The target is RutF, an NADH-dependent FMN reductase. The site in question combines a stretch of helix, several strand residues and the neighbouring loops.

The target sequence is: MTTALTMAPTENTNKSLASHEFREAMSRLGASVHLLASAGPAGRIGATVSSVCSVSDDPATLLVCLNRSAKVNQIVKDNGVFCINTLIHDHTDLSNVFAGQGDLPMEERFAKGSWGTLATGSPVLESARVSFDCHIKEVTEVGTHSVLFGEVVAARLGEFAPALIYLDRNYHSV

The starting design, an 82-residue helical minibinder, is: NKRLELRNLLIQIETYADAIERLPNKYVLKLEEVEEAIEDGNSSDEDVQDAFEEAIDTRDAFLNAIEWEKETVEEFKKVLAQ

The two are predicted to dock like this:
Amino acid sequence: MTTALTMAPTENTNKSLASHEFREAMSRLGASVHLLASAGPAGRIGATVSSVCSVSDDPATLLVCLNRSAKVNQIVKDNGVFCINTLIHDHTDLSNVFAGQGDLPMEERFAKGSWGTLATGSPVLESARVSFDCHIKEVTEVGTHSVLFGEVVAARLGEFAPALIYLDRNYHSV
Amino acid sequence: NKRLELRNLLIQIETYADAIERLPNKYVLKLEEVEEAIEDGNSSDEDVQDAFEEAIDTRDAFLNAIEWEKETVEEFKKVLAQ
């Protein structure tokens, strides 16, 4: 009886780009910087995000992506609402605080800005370039992140000021 | 203005109603994760406690949604009667 020689397991050649290489490549993509904020039955929370995109103008819809391991992901989903507050050039300290610099309690982070509301009760940054107040209409899970589709139920246009952009891992004013 | 205030209150009521609909099922799923942690031979008591706290957070959000819906409905009635 002849026994066939079995090769070692073959290498998998169908792989996505490695995570660290993807993050490096994405650092070349310029993006507006925003503070996502939410308030509701699950609590009040905010986080710095750059993953905001227009989806539809009828109904008015945007998306945002949130890491599934972050507390903000669960609280925002449970509240069912969020506000996207687009930042201006002089908001770098606020951006860093809401990205976790200094590990401040959420109450102290919010104390760094002035906030109101529009329709959902989500915090609206009074100094924002623009604010989009949203109901969550759909959530899609993709790997490490959730894509939250927000129907915009109210918006506030702030004073014109240069935008805060994140590019090459640095802040820029445009 | 009264009509804008009523609209915003209605949006709040609808938000809480949506949470009341969604969160009970999520709570049940979180409790199933607690059971899985209990049955996992590699889990620590801290792992079980973390899973349980997540379930309770969901339950508390649901209870808050009920209470806030009741309060907001009463505010709507008050504004409407002005």

The binder's first helix runs from the target's loop at Leu118 and Ala119, past its strand residues Val81 and His135, to its helix at Asp78. The binder's second helix faces the target's loop around Pro41. All structures and outcomes here are computed predictions, with no binding experiments behind them.

Each mutant is compared with the parent sequence, meaning the best design so far. Residues belong to the binder unless marked as the target's.

## Trp68Gln

Trp68, on the second helix, rests against target Gly40 and Pro41. Is it true that Trp68Gln would impair recognition? Yes, predicted recognition is badly impaired. No reliable bound arrangement emerges, perhaps because a polar amide is a poor cover for the proline ring.

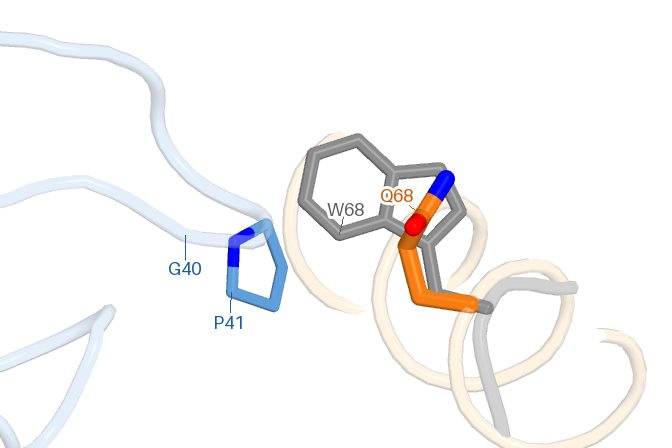
Trp68Gln, overlaid on the parent's pose near target Gly40 and Pro41, with the old side chain gray, the new one orange and target residues blue. Throughout, dashed lines are the polar contacts of just the one model drawn; the discussion ignores those that don't recur across predictions.

## Tyr16Phe/Lys26Arg

On the first helix, Tyr16 touches target Pro41, while Lys26 hydrogen-bonds to target Gln74 and forms a salt bridge with target Asp78. How does Tyr16Phe/Lys26Arg rate? Harmful, according to the prediction. Phe16 keeps the proline contact, and Arg26 keeps the bridge but trades target Gln74 for Lys77. Either replacement could be responsible.

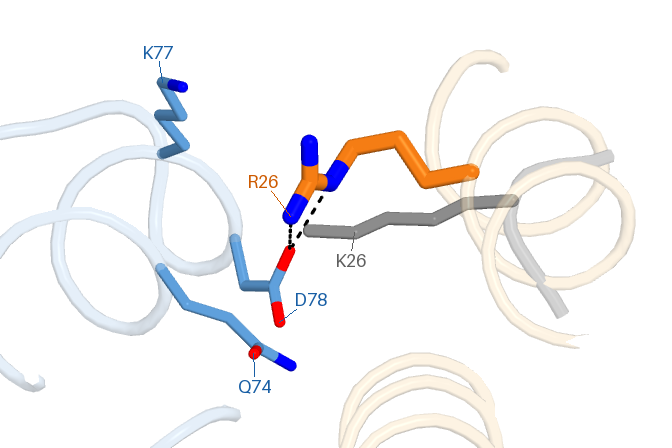
Lys26Arg with target Gln74, Lys77 and Asp78.

## Trp68Met

How does Trp68Met, replacing the ring that covers target Gly40 and Pro41, affect the favourability of binding? It is predicted to go up, and this mutant becomes the parent sequence. Methionine keeps both contacts, and its flexible, nonpolar chain may fit the loop more comfortably than a rigid indole.

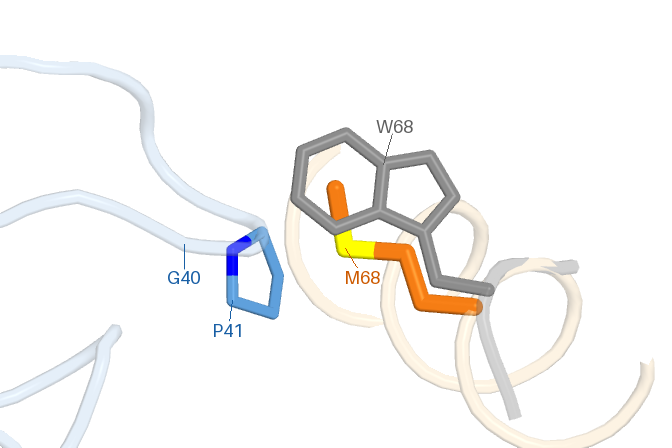
Trp68Met with target Gly40 and Pro41.

## Asn8Met/Tyr16Met/Lys26Trp/Ala65Trp

Asn8 hydrogen-bonds to the backbone of target Leu118, Tyr16 and Ala65 touch target Pro41, and Lys26 engages target Gln74 and Asp78. Would these four replacements impair recognition? Yes, severely, in the prediction. The binder finds no convincing placement, possibly because polar bonds are removed and tryptophan crowds an alanine's space.

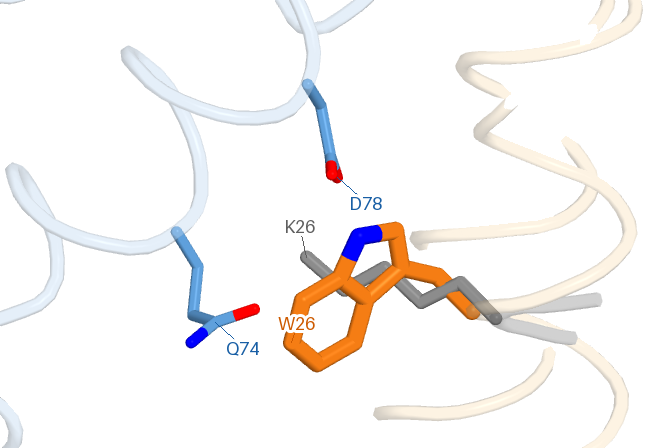
Lys26Trp, overlaid on the parent's pose, with target Gln74 and Asp78.

## Asn8Tyr/Gln12Arg/Thr15Ile/Ala61Ile

Asn8 and Gln12 bond to the target backbone at Leu118 and Ala119 respectively, Thr15 touches target Val81, and Ala61 touches target Ala42. How does this set rate? Beneficial, the prediction says, and all four replacements enter the parent sequence.

Tyr8 lies against target Leu118, Ala119 and Ala154, and Arg12 bonds to the backbone of the first two. Ile15 meets target Val81, Thr120 and His135, Ile61 meets target Pro41, Ala42 and Asp78, and the unchanged Ile11 now reaches target Ala119. Fuller nonpolar packing probably helps, though no single replacement can claim the credit.

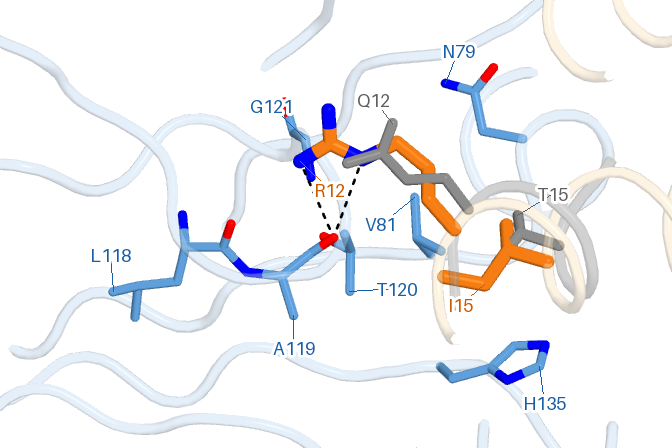
Thr15Ile and Gln12Arg with target residues including Val81, Leu118, Ala119, Thr120 and His135.

## Arg22Lys/Ile61Phe

Arg22 hydrogen-bonds to the backbone of target Lys77 and Asp78, and Ile61 sits among target Pro41, Ala42 and Asp78. What does Arg22Lys/Ile61Phe do to the favourability of binding? It is predicted to fall sharply, and the binder's placement becomes uncertain. Lysine may fail to reproduce arginine's bonds, or phenylalanine may be too bulky.

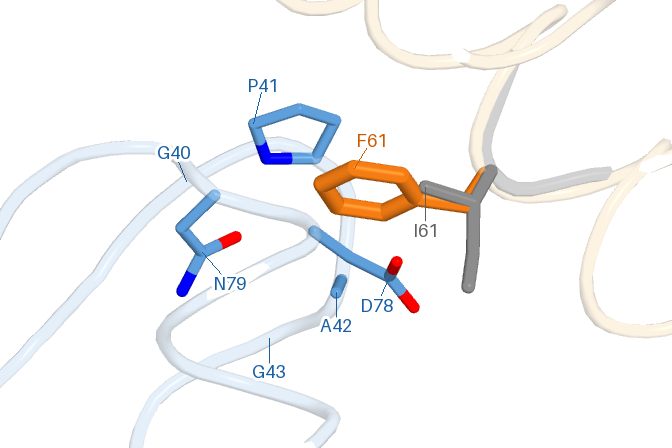
Ile61Phe, overlaid on the parent's pose, with target residues including Pro41, Ala42 and Asp78.

## Arg7Trp/Tyr8Val/Ala19Arg/Met68Asn

Arg7 grazes target Val153 and Ala19 grazes target Asp78, while Tyr8 and Met68 cover the target's Ala119 and Pro41 loops. Would replacing all four impair recognition? Yes, a large loss is predicted, with no dependable complex to inspect. Asn68 recalls the earlier polar Gln68, but any of the replacements could contribute.

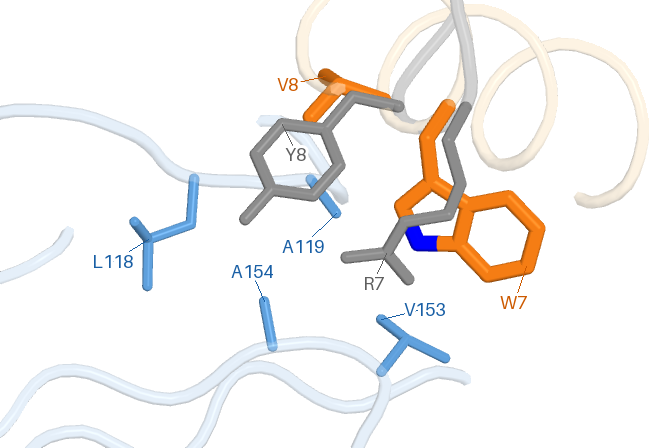
Tyr8Val and Arg7Trp, overlaid on the parent's pose, with target Leu118, Ala119, Val153 and Ala154.

## Ile15Thr/Lys26Leu

Ile15 contacts target Val81, Thr120 and His135, and Lys26 pairs with target Asp78. How does Ile15Thr/Lys26Leu rate? Very harmful to modelled binding. Thr15 retains only target Val81, and leucine cannot form a salt bridge. These losses apparently outweigh new contacts from Arg12 to target Thr117 and Thr120.

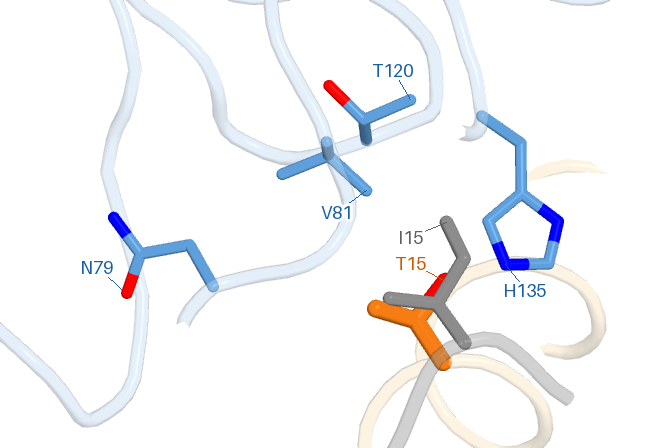
Ile15Thr with target Asn79, Val81, Thr120 and His135.

## Lys26Arg

How does Lys26Arg alone, at the salt bridge to target Asp78, affect the favourability of binding? It is predicted to stay about level, so the parent sequence keeps lysine. Arginine preserves the bridge and touches target Gln74. This points toward Tyr16Phe as the cost in the earlier pair, although the parent sequence was different then.

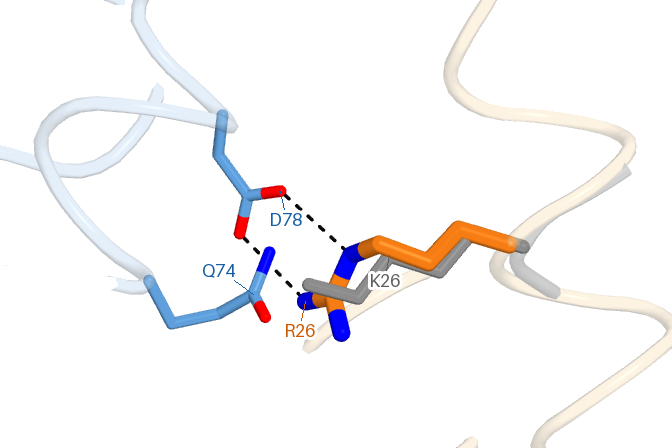
Lys26Arg with target Gln74 and Asp78.

## Arg7Tyr/Leu23Ala

Arg7 and Leu23 only brush target Val153 and Asp78, respectively. Would Arg7Tyr/Leu23Ala impair recognition? Yes, predicted recognition suffers greatly. Neither new residue holds a lasting contact. Elsewhere, Ile11 loses target Val153, Asp18 its bond to target His135, and Arg22 its bond to target Lys77, suggesting that the first helix shifts.

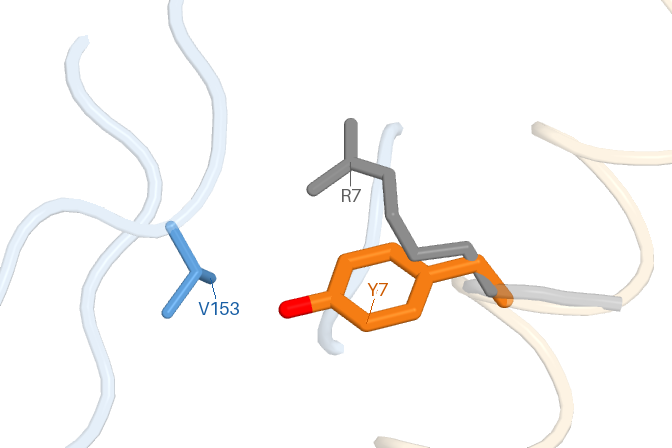
Arg7Tyr with target Val153.

## Arg7Val/Asp18Tyr

Arg7 skims target Val153, and Asp18 hydrogen-bonds to target His135. How does Arg7Val/Asp18Tyr rate? It is expected to be very harmful. Val7 makes no stable contact, and Tyr18 hardly reaches the histidine. The lost bond may matter, though every mutant that replaces Arg7 has also fared badly.

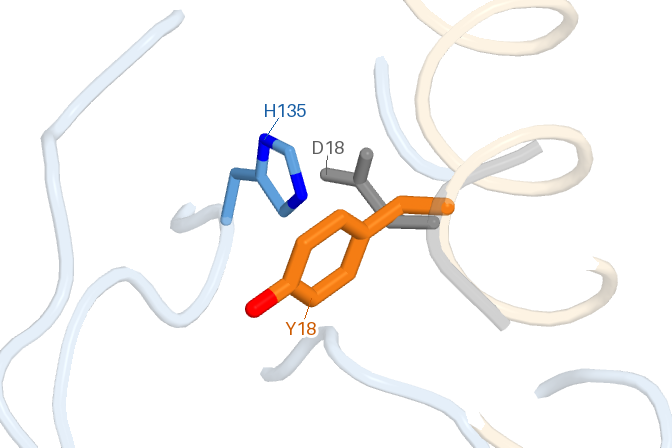
Asp18Tyr with target His135.

## Glu67Lys/Met68Ala

Glu67 has no regular partner on the target, whereas Met68 covers target Gly40 and Pro41. What happens to the favourability of binding with Glu67Lys/Met68Ala? It goes down in the prediction. Neither new residue engages the target, although Arg12 picks up target Thr120. Alanine is probably too short to cover the loop, but the charge reversal may contribute.

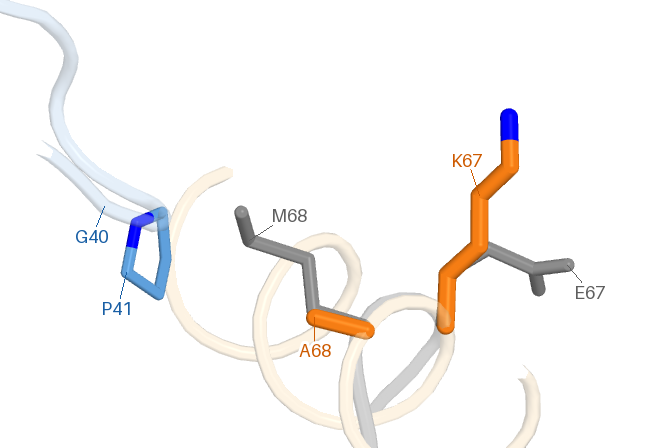
Met68Ala and Glu67Lys with target Gly40 and Pro41.

## Tyr8Ile/Arg12Ser/Arg22Leu/Lys26His

Tyr8 and Arg12 hold the target's Ala119 loop, while Arg22 and Lys26 hold its helix around Asp78. Would these replacements impair recognition? Yes, a heavy loss is predicted, and no trustworthy bound position remains. Removing polar anchors from both patches at once is a plausible cause.

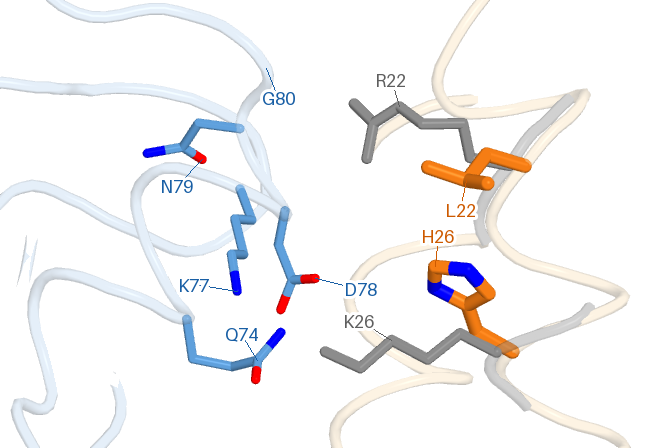
Arg22Leu and Lys26His, overlaid on the parent's pose, with target residues including Gln74, Lys77 and Asp78.

## Ala65Met

Ala65 sits against target Pro41. How does Ala65Met rate? Very harmful to predicted binding. Methionine keeps the proline and adds target Asn79, but Asn64 loses its backbone bond to target Pro41, and Met68 loses target Gly40. The extra bulk seems to push its neighbours out of position.

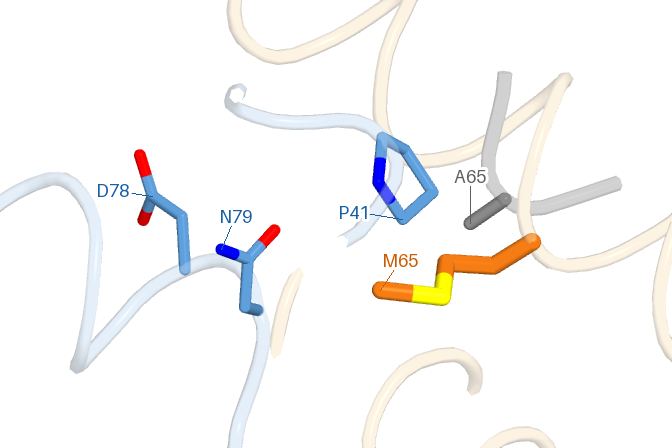
Ala65Met with target Pro41, Asp78 and Asn79.

## Arg12Met

Arg12 hydrogen-bonds to the backbone of target Leu118 and Ala119. How does Arg12Met affect the favourability of binding? It is computed to drop steeply. Methionine touches target Thr120, but its side chain cannot donate hydrogen bonds, which this loop's backbone appears to need.

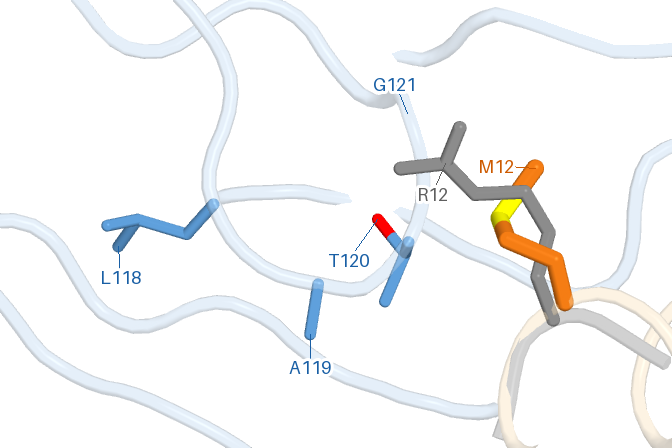
Arg12Met with target Leu118, Ala119, Thr120 and Gly121.

## Tyr8Leu/Arg22Lys/Asn64Arg/Lys78Glu

Tyr8 covers target Leu118, Ala119 and Ala154. Arg22 bonds to the target backbone at Lys77 and Asp78, and Asn64 does so at Pro41, while the binder's Lys78 has no consistent contact. Would this set impair recognition? Yes, modelled recognition is far poorer.

Leu8 keeps only target Ala119, Ile11 loses that same residue, and Lys22 lets go of the target. Arg64 preserves the proline contacts and Glu78 remains unengaged, so the damage probably lies on the first helix.

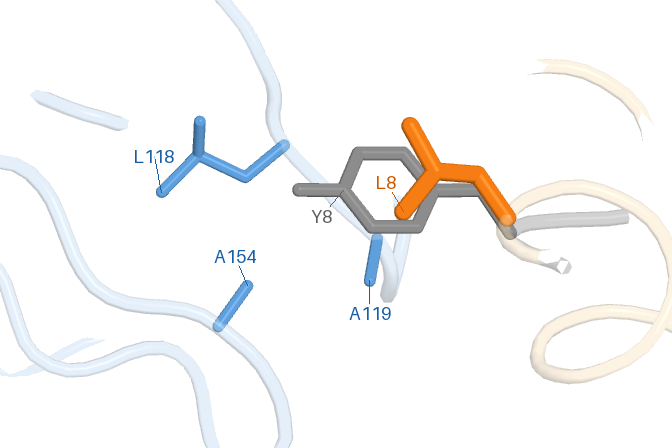
Tyr8Leu with target Leu118, Ala119 and Ala154.

## Asn64Arg/Glu69Tyr

Asn64 rests on target Pro41 and bonds to its backbone, while Glu69 makes no persistent target contact. How does Asn64Arg/Glu69Tyr rate? Beneficial to predicted binding, and both replacements are kept. Arg64 makes the same contacts as asparagine and Tyr69 gains none, so the contacts do not explain the improvement.

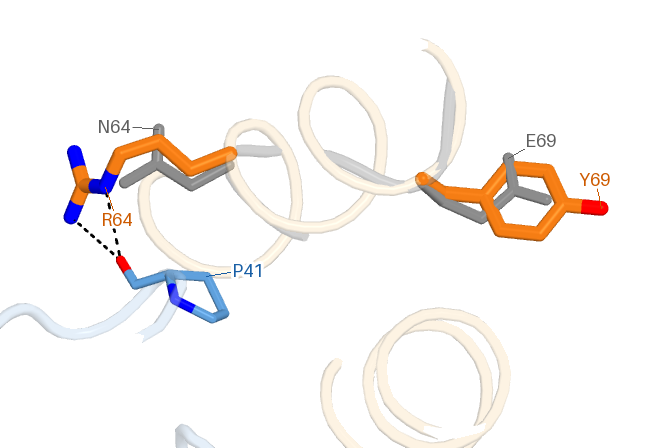
Asn64Arg and Glu69Tyr with target Pro41.

## What the target wants

The best design carries Asn8Tyr/Gln12Arg/Thr15Ile/Ala61Ile/Asn64Arg/Trp68Met/Glu69Tyr. It is predicted to bind far better than the starting design, with a confidently modelled interface.

Its sequence is: NKRLELRYLLIRIEIYADAIERLPNKYVLKLEEVEEAIEDGNSSDEDVQDAFEEAIDTRDIFLRAIEMYKETVEEFKKVLAQ

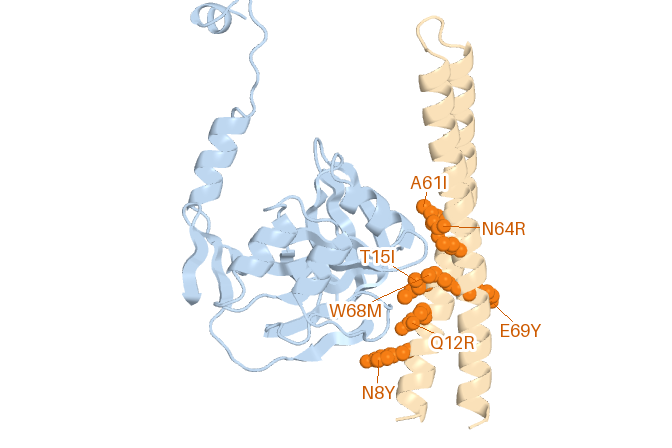
The final complex, with the target pale blue, the binder pale orange and side chains that differ from the start as orange spheres.

On the first helix, the predictions favour broad packing alongside polar anchors. Aromatic Tyr8 and nonpolar Ile11 and Ile15 cover the target's Ala119 loop and nearby strands. Arg12 and Arg22 donate hydrogen bonds to the target backbone, though only Arg12 is tested alone. Position 26 can offer either lysine or arginine to target Asp78.

On the second helix, they favour a close fit around target Pro41: isoleucine at 61, a hydrogen-bond donor such as arginine at 64, a small alanine at 65 and a flexible, nonpolar methionine at 68.

They argue against bulk at 65, polar or very short side chains at 68, and trading backbone hydrogen bonds for nonpolar contact. Arg7, Asp18 and Leu23 also look best left alone, although that evidence comes only from combined replacements.